Target, a GNAT family N-acetyltransferase: MFIRSERLFLRPGWPEDWQELLARIADESVVKNLAKVPWPYTAEDARWFASQPQHPRCPHFFVTLPSSSEPAKIIGCVGLGEDEGEVELGYWFSRDYWGHGYATEAARAVLRLAKVLGHRELVAGHFIDNPASGAVLRKAGFTPTGKLRRRFSLSRGYETQSVEHRIVLGEPSDCDGGGDDDLAPMRAA

Starting design, a 67-residue minibinder: MKIKTVEDLKKYLEENKEELGEDYKFFLENAEEILADGKGKILDSEYISRKGFEIINKAIAEYLKSK

The predicted pose of the binder on its target:
Amino acid sequence: MFIRSERLFLRPGWPEDWQELLARIADESVVKNLAKVPWPYTAEDARWFASQPQHPRCPHFFVTLPSSSEPAKIIGCVGLGEDEGEVELGYWFSRDYWGHGYATEAARAVLRLAKVLGHRELVAGHFIDNPASGAVLRKAGFTPTGKLRRRFSLSRGYETQSVEHRIVLGEPSDCDGGGDDDLAPMRAA
Amino acid sequence: MKIKTVEDLKKYLEENKEELGEDYKFFLENAEEILADGKGKILDSEYISRKGFEIINKAIAEYLKSK
Repeated sequence: MFIRSERLFLRPGWPEDWQELLARIADESVVKNLAKVPWPYTAEDARWFASQPQHPRCPHFFVTLPSSSEPAKIIGCVGLGEDEGEVELGYWFSRDYWGHGYATEAARAVLRLAKVLGHRELVAGHFIDNPASGAVLRKAGFTPTGKLRRRFSLSRGYETQSVEHRIVLGEPSDCDGGGDDDLAPMRAA
Repeated sequence: MKIKTVEDLKKYLEENKEELGEDYKFFLENAEEILADGKGKILDSEYISRKGFEIINKAIAEYLKSK
């Protein structure tokens, strides 16, 4: 499954993407904002993630920026995963691509997909020291719940507070979301 | 090359038909959705090759330049 947005083409990962993935995510300023991503981020971590199969109910995408003069660049990831029995939207972007509205654009594209897949509700969160992610989530249509959730950060090595957000999607279908905690399409806060 | 319309895209796909292989039919059938600005179109395919992906992304990039 592929998603075309205004400026972006969202595609499934290929195993060969691991080198470009590593180059884009191996930045402590990116990884510290993600709950389930280790630091240092290794080639083995990149190979593992790039080789993950698509879950039909909780897909994840490499975000690509089309180019006429060079191969399309991977600039980040966006996807759905299961967290504590809920379907969670997660994303990250390479630092060079922050401040262009790409995260909001990608999130909106995946929210549209989530509705087509029959998800009734999604959760998302960001660590309290990353308010820019909250702005992205609100622009995409999430509403803060008013709750803080303590969440372990693998890269920081301690728990810190995450600002909880939620979005109600359209009418439910017969297909409920949800795998269990062995779904790992995104390592996001 | 300039890609401004769906017809331009279809011509580009024909010019690259051999390299596209099985991706050609899929891209041709979805040419309007591929160029749909800002609508987050979902392309439901079992498979798109890496080569086909690079060919279509080049066309999308040319289209975006023309805007």

The site combined the target's N-terminal strand (F2, I3, R4), a neighbouring patch (F9, R11, W14, T64), the loop from P66 to A72, and a helix bearing R112, L113 and V116. The binder's short strand, residues 41 to 43, paired with the target's strand through backbone hydrogen bonds, while its third helix lay across the patch and the loop. All structures and binding effects described here were computed, and none was measured. Below, target residues are always identified as such; all others belong to the binder.

Trial 1 combined K58→E and E62→A in the third helix, and the pair was predicted to weaken binding. K58 had rested against target S68, and E62 had both packed against that serine and hydrogen-bonded to it. E58 only grazed target S67 and S68, while A62 had no lasting contact. The hydrogen bond from K65 to target S68 also disappeared, as did the contacts of E54. A looser hold on the target loop was a plausible cause, although the two substitutions could not be assessed separately. The starting sequence remained the working design.

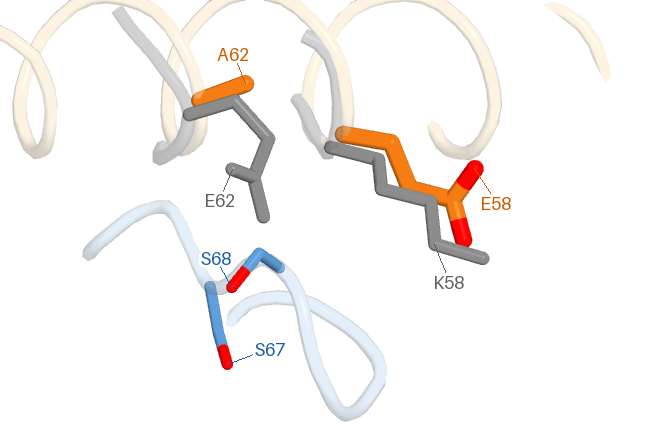
K58→E and E62→A near target S67 and S68, with old side chains in gray, new ones in orange and target residues in blue. Throughout, dashed lines are the polar contacts of just the one model drawn; the text counts only contacts that most of the models share.

In trial 2, the E54→I mutant was expected to bind about as well as the working design. E54, in the third helix, had packed against target P71 and hydrogen-bonded to the backbone of target A72. Isoleucine, whose side chain cannot form such a bond, kept neither contact, while L64 gained one with target R7. The glutamate's contacts therefore appeared dispensable. The substitution was not retained.

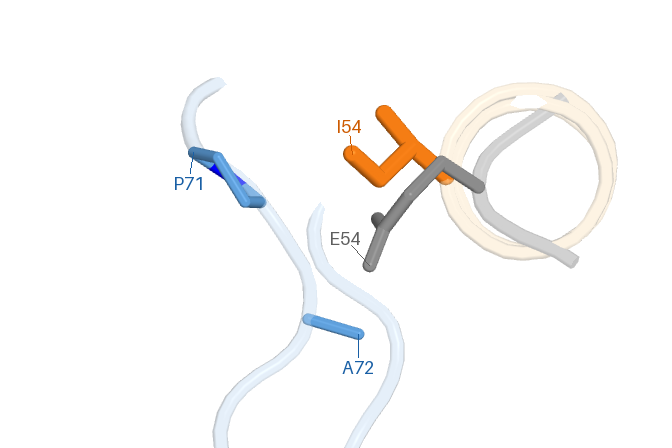
E54→I with target P71 and A72.

Trial 3 introduced E33→Y in the second helix, which left the predicted strength of the complex essentially unchanged. Glutamate and tyrosine alike only brushed target R4, so the aromatic ring found little to pack against. K58 lost its contact with target S68 at no evident cost. E33 was kept.

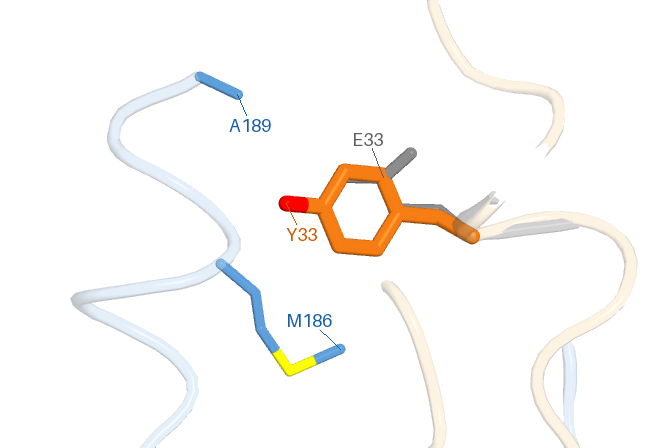
E33→Y with target M186 and A189.

For I34→L in trial 4, the calculation suggested better binding. This second-helix residue kept its backbone hydrogen bond to target R4, and leucine added packing against target F9. Leucine has the same volume as isoleucine but branches farther from the backbone, which may have let it reach the aromatic ring. Elsewhere, L64 met target R7 and K58 left target S68. This variant became the working design.

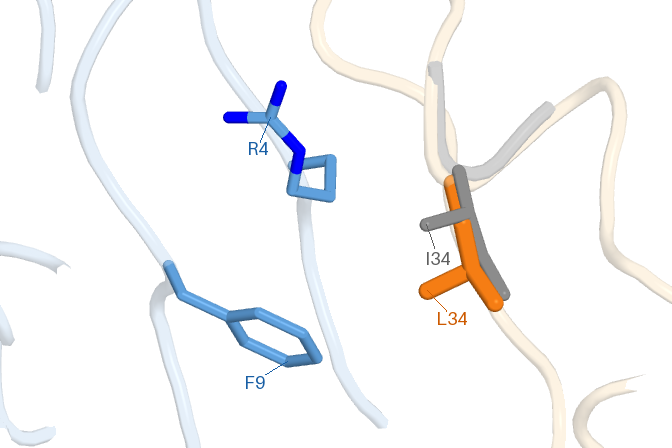
I34→L with target R4 and F9.

Trial 5 paired G40→A, in the loop before the binder's strand, with K41→E, in the strand itself. On this prediction, the two would make binding stronger. G40 had formed a backbone hydrogen bond with target R4; A40 instead packed against target A109 and bonded through its backbone to target R112, taking over from K39. Position 41 kept its strand pairing with target R4, and L35 and A36 gained contacts with the same arginine. The added methyl group may have filled a small space beside the target helix, and glutamate may have suited the arginine-rich surroundings better than lysine, though no salt bridge appeared. Neither substitution could be credited alone, and both were carried forward.

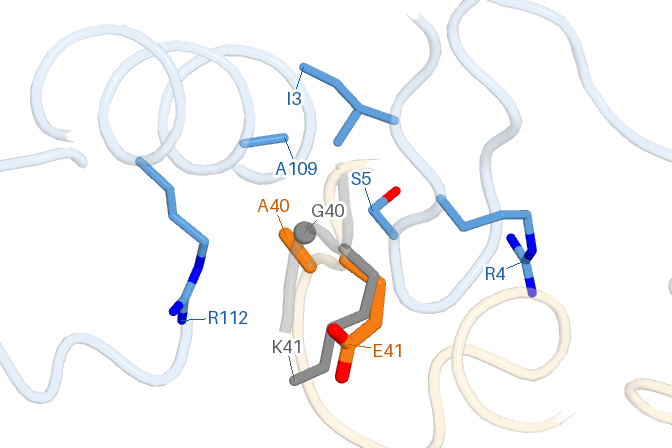
G40→A and K41→E with target I3, R4, S5, A109 and R112.

The E33→L, A36→P double mutant of trial 6 was expected to bind more avidly than the working design. The direct contacts did little to explain this: L33 only skimmed target R4, as glutamate had, and P36 lay against target R4 and S5, as alanine had. Nearby, L43 gained packing against target I3 and R4, while L35 lost its backbone bond to target R4. Proline restricts the backbone and might have steadied the loop leading into the strand, but a contribution from L33 could not be excluded. Both substitutions entered the working design.

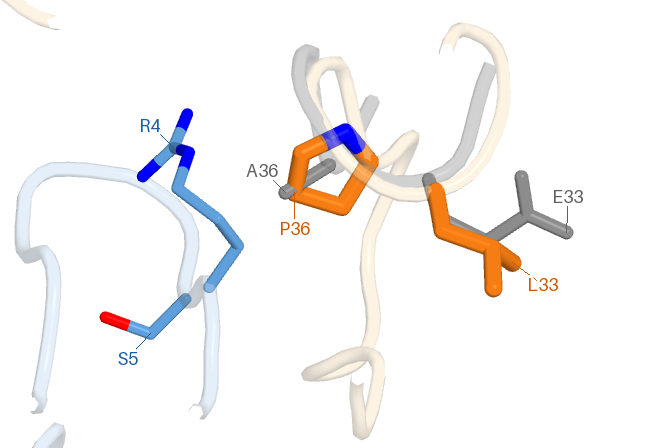
A36→P and E33→L with target R4 and S5.

Trial 7 tested A61→K in the third helix, which was predicted to weaken the complex greatly. Alanine had sat against target P66, S67 and S68, whereas lysine lay farther along the loop, against target S68, S69 and E70. The binder shifted, gaining some contacts but losing those of L34 with target R4, P36 with target S5 and A40 with target A109. The long, charged side chain probably could not fit where a methyl group had allowed helix and loop to approach closely. A61 was kept.

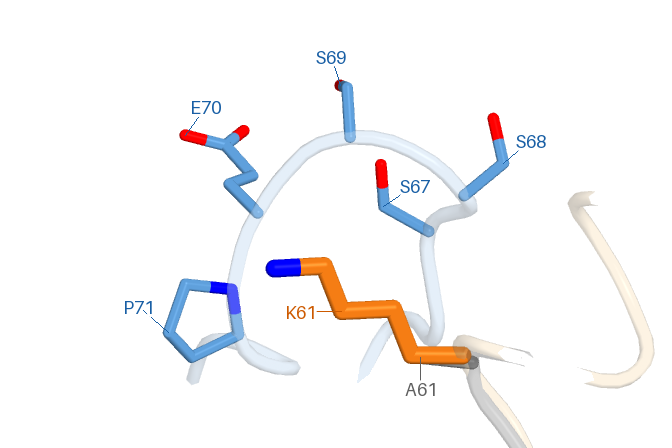
A61→K with target S67 to P71, the old binder laid onto the new pose.

Modelling F53→K in trial 8 suggested far poorer binding. From the third helix, F53 had packed against target F9, R11, W14 and T64; with lysine there, the binder could not be placed on the target with any confidence. The substitution removed a flat hydrophobic surface from a partly aromatic patch and would have brought a positive charge near target R11, either of which could explain the result. It was discarded.

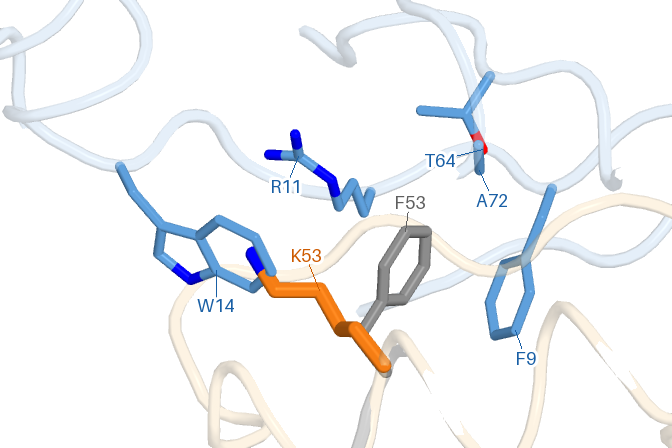
F53→K with target F9, R11, W14, T64 and A72, the variant laid onto the earlier design's pose.

Trial 9 combined the reversion L34→I with R50→Q in the third helix, and binding was predicted to be weaker. Position 34 lost its packing against target F9, and L43 its packing against target I3 and R4. Q50 lay against target W14, as arginine had, and added a hydrogen bond to target E16. Trial 4 made the reversion a likely contributor, but the effect of glutamine remained unresolved. Neither substitution was retained.

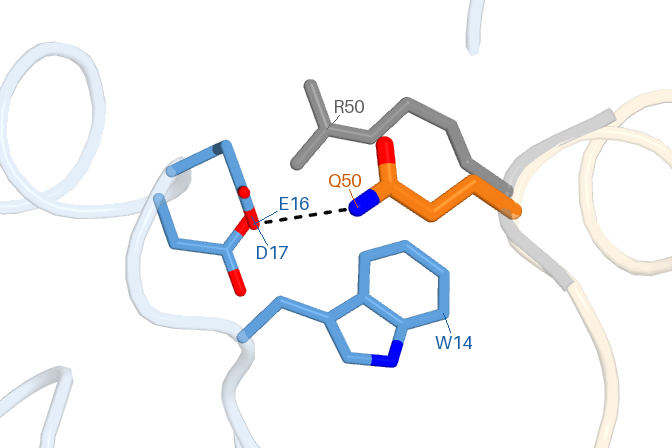
R50→Q with target W14, E16 and D17.

In trial 10, the I60→T mutant was expected to bind less avidly than the working design. I60, in the third helix, had spanned target R4, F9 and P66, but threonine reached only the proline. Contacts also changed along the binder's loop and strand, where I42 left target M1. The smaller, more polar residue seemed to match this space poorly, and I60 was kept.

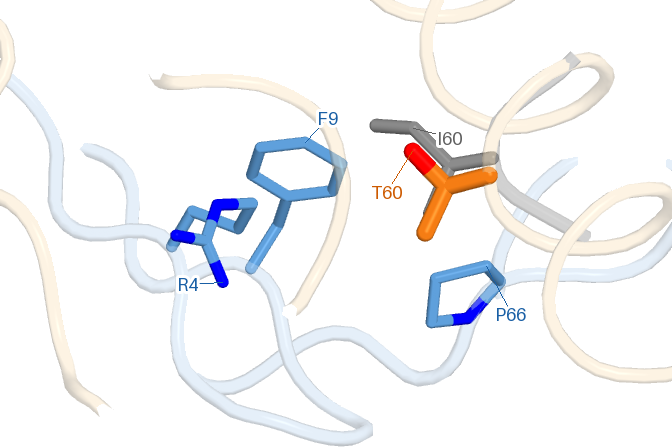
I60→T with target R4, F9 and P66.

Trial 11 made the single substitution L34→A, which was also predicted to weaken the complex. The backbone bond to target R4 survived, but the side chain no longer reached target F9. L43 packed against that ring instead, giving up target I3 and R4. Both alanine and isoleucine had thus missed target F9 and fared worse than leucine, supporting the inference that this contact mattered. L34 stayed in the working design.

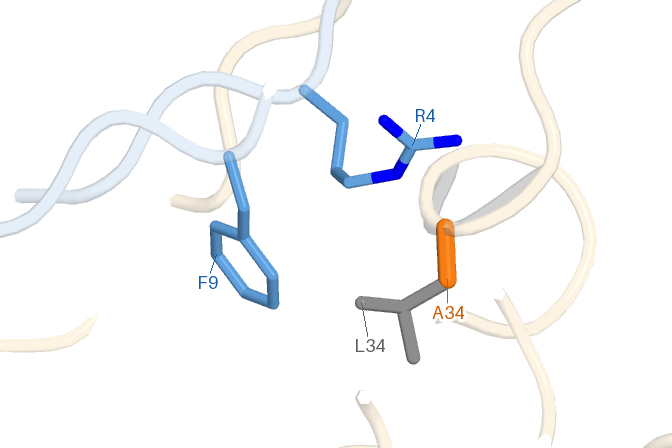
L34→A with target R4 and F9.

For I60→Y together with K65→N in trial 12, the calculation suggested much poorer binding. Tyrosine packed against target R4, E6 and P66 and hydrogen-bonded to the backbone of target S5 and E6, but it lacked isoleucine's contact with target F9. N65 preserved the hydrogen bond to target S68. P36 and L43 both lost packing, so the bulky ring may have disturbed the neighbouring interface, although N65 could have shared in the effect. The pair was discarded.

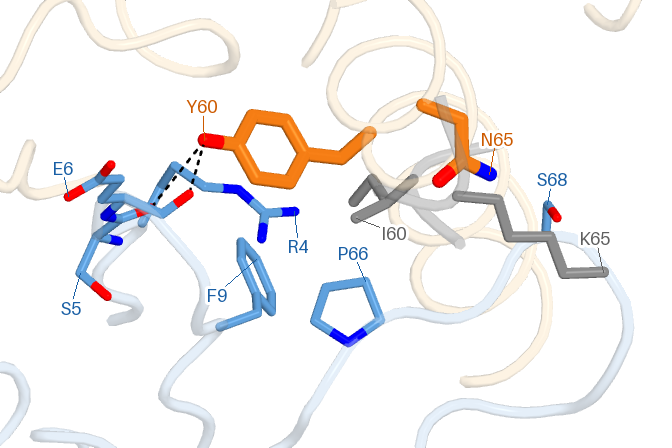
I60→Y and K65→N with target R4, S5, E6, F9, P66 and S68.

Trial 13 introduced P36→M and E41→D, which on this prediction would make binding far weaker. Proline had packed against target R4 and S5, whereas methionine scarcely reached the arginine. D41 maintained the backbone pairing with target R4, but L43 lost its packing against target I3 and R4. A more flexible loop and aspartate's low propensity for strands were both possible causes. The working design was unchanged.

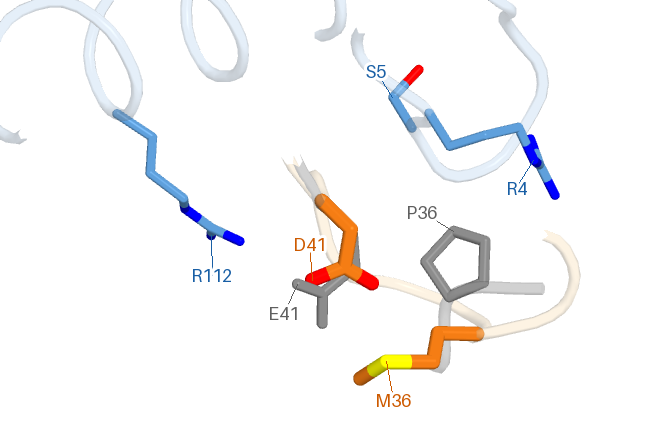
E41→D and P36→M with target R4, S5 and R112.

The L43→S mutant of trial 14 was expected to bind less well than the working design. In the binder's strand, leucine had packed against target F2, I3 and R4. Serine kept the backbone pairing and a contact with target F2, and added a hydrogen bond to that residue's backbone, but it reached neither of the other two. I42 also left target V116, and S45 left target F2. The extra polar bond and some new packing elsewhere apparently did not make up for the lost hydrophobic surface. L43 was kept.

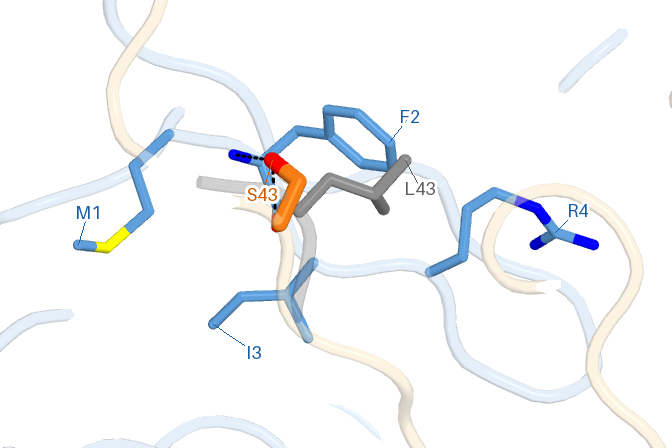
L43→S with target M1, F2, I3 and R4.

Trial 15 tested N57→Q in the third helix, which was predicted to leave the complex about as strong as before. Asparagine had packed against target P66 and A72. The longer amide kept the latter contact and exchanged the former for hydrogen bonds to the backbone of target S67 and E70. These gains and losses may have roughly cancelled, and the substitution was not retained.

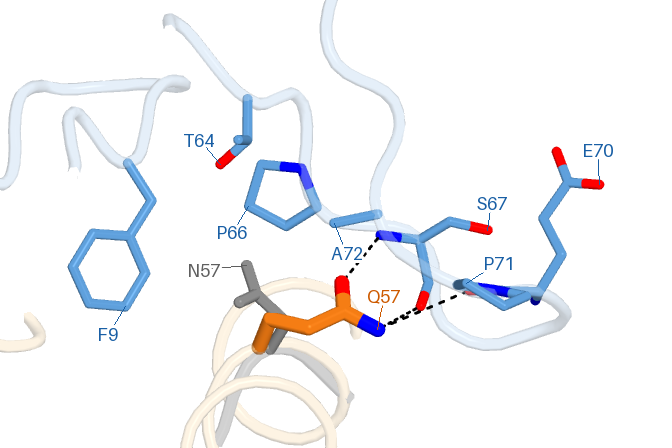
N57→Q with target F9, T64, P66, S67, E70, P71 and A72.

Modelling R50→V with N57→D in trial 16 suggested far poorer binding. V50 still lay against target W14, and D57 packed against target A72 and bonded to its backbone, but no longer touched target P66. Farther away, L34 lost both its contacts and P36 left target R4, which instead formed a salt bridge with D37. Acidic target residues lay near both positions (E16, D17 and E70), so removing a positive charge and adding a negative one may have been unfavorable. Valine and aspartate are also relatively poor helix formers. Their separate effects were unknown, and neither was kept.

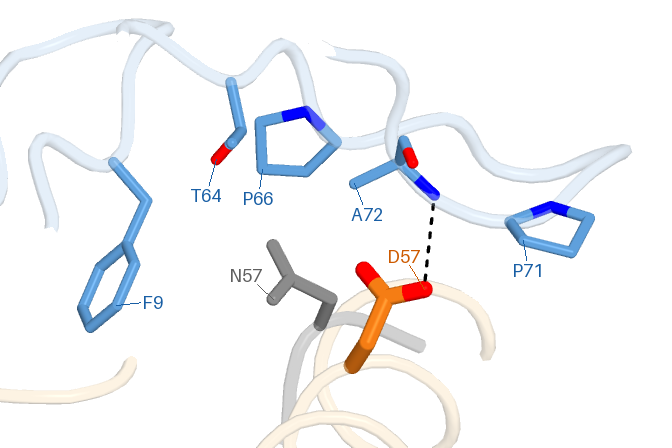
N57→D with target F9, T64, P66, P71 and A72.

The best design overall was that of trial 6, carrying E33→L, I34→L, A36→P, G40→A and K41→E. It was predicted to bind far better than the starting design, and its interface was modelled with confidence.

Final design: MKIKTVEDLKKYLEENKEELGEDYKFFLENAELLLPDGKAEILDSEYISRKGFEIINKAIAEYLKSK

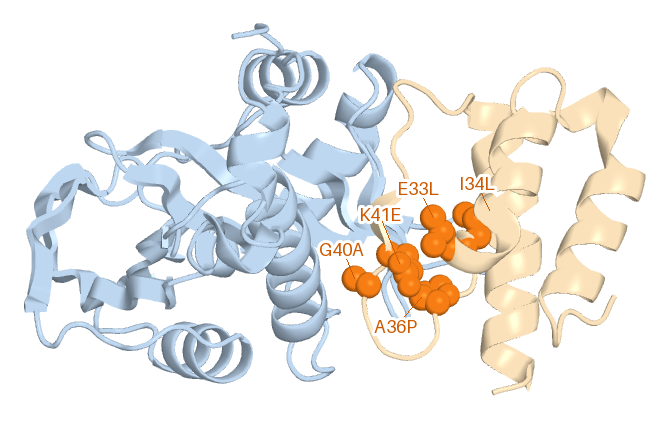
The whole final complex, with the target in pale blue, the binder in pale orange and side chains that differ from the start as orange spheres.

Taken together, the predictions favored a binder that paired a strand with target F2 to R4 and backed it with hydrophobic side chains: leucine at 43, with I42 lying against target M1, L113 and V116. Around target F9 they favored phenylalanine at 53, leucine at 34 and a medium-sized aliphatic residue, isoleucine, at 60. Beside the target's P66 to S68 loop they favored a small residue at 61 and, less certainly, retention of the polar contacts with target S68; either neutral amide served at 57. A40 with E41, and L33 with P36, were supported only as pairs, while the substitution at 54 made little difference.

The changes to avoid, on these predictions, were lysine at 53 or 61, smaller side chains at 34, 43 or 60, and the combinations E58 with A62, I34 with Q50, Y60 with N65, M36 with D41, and V50 with D57. No variant that gave up close packing in exchange for new side-chain hydrogen bonds was predicted to bind better.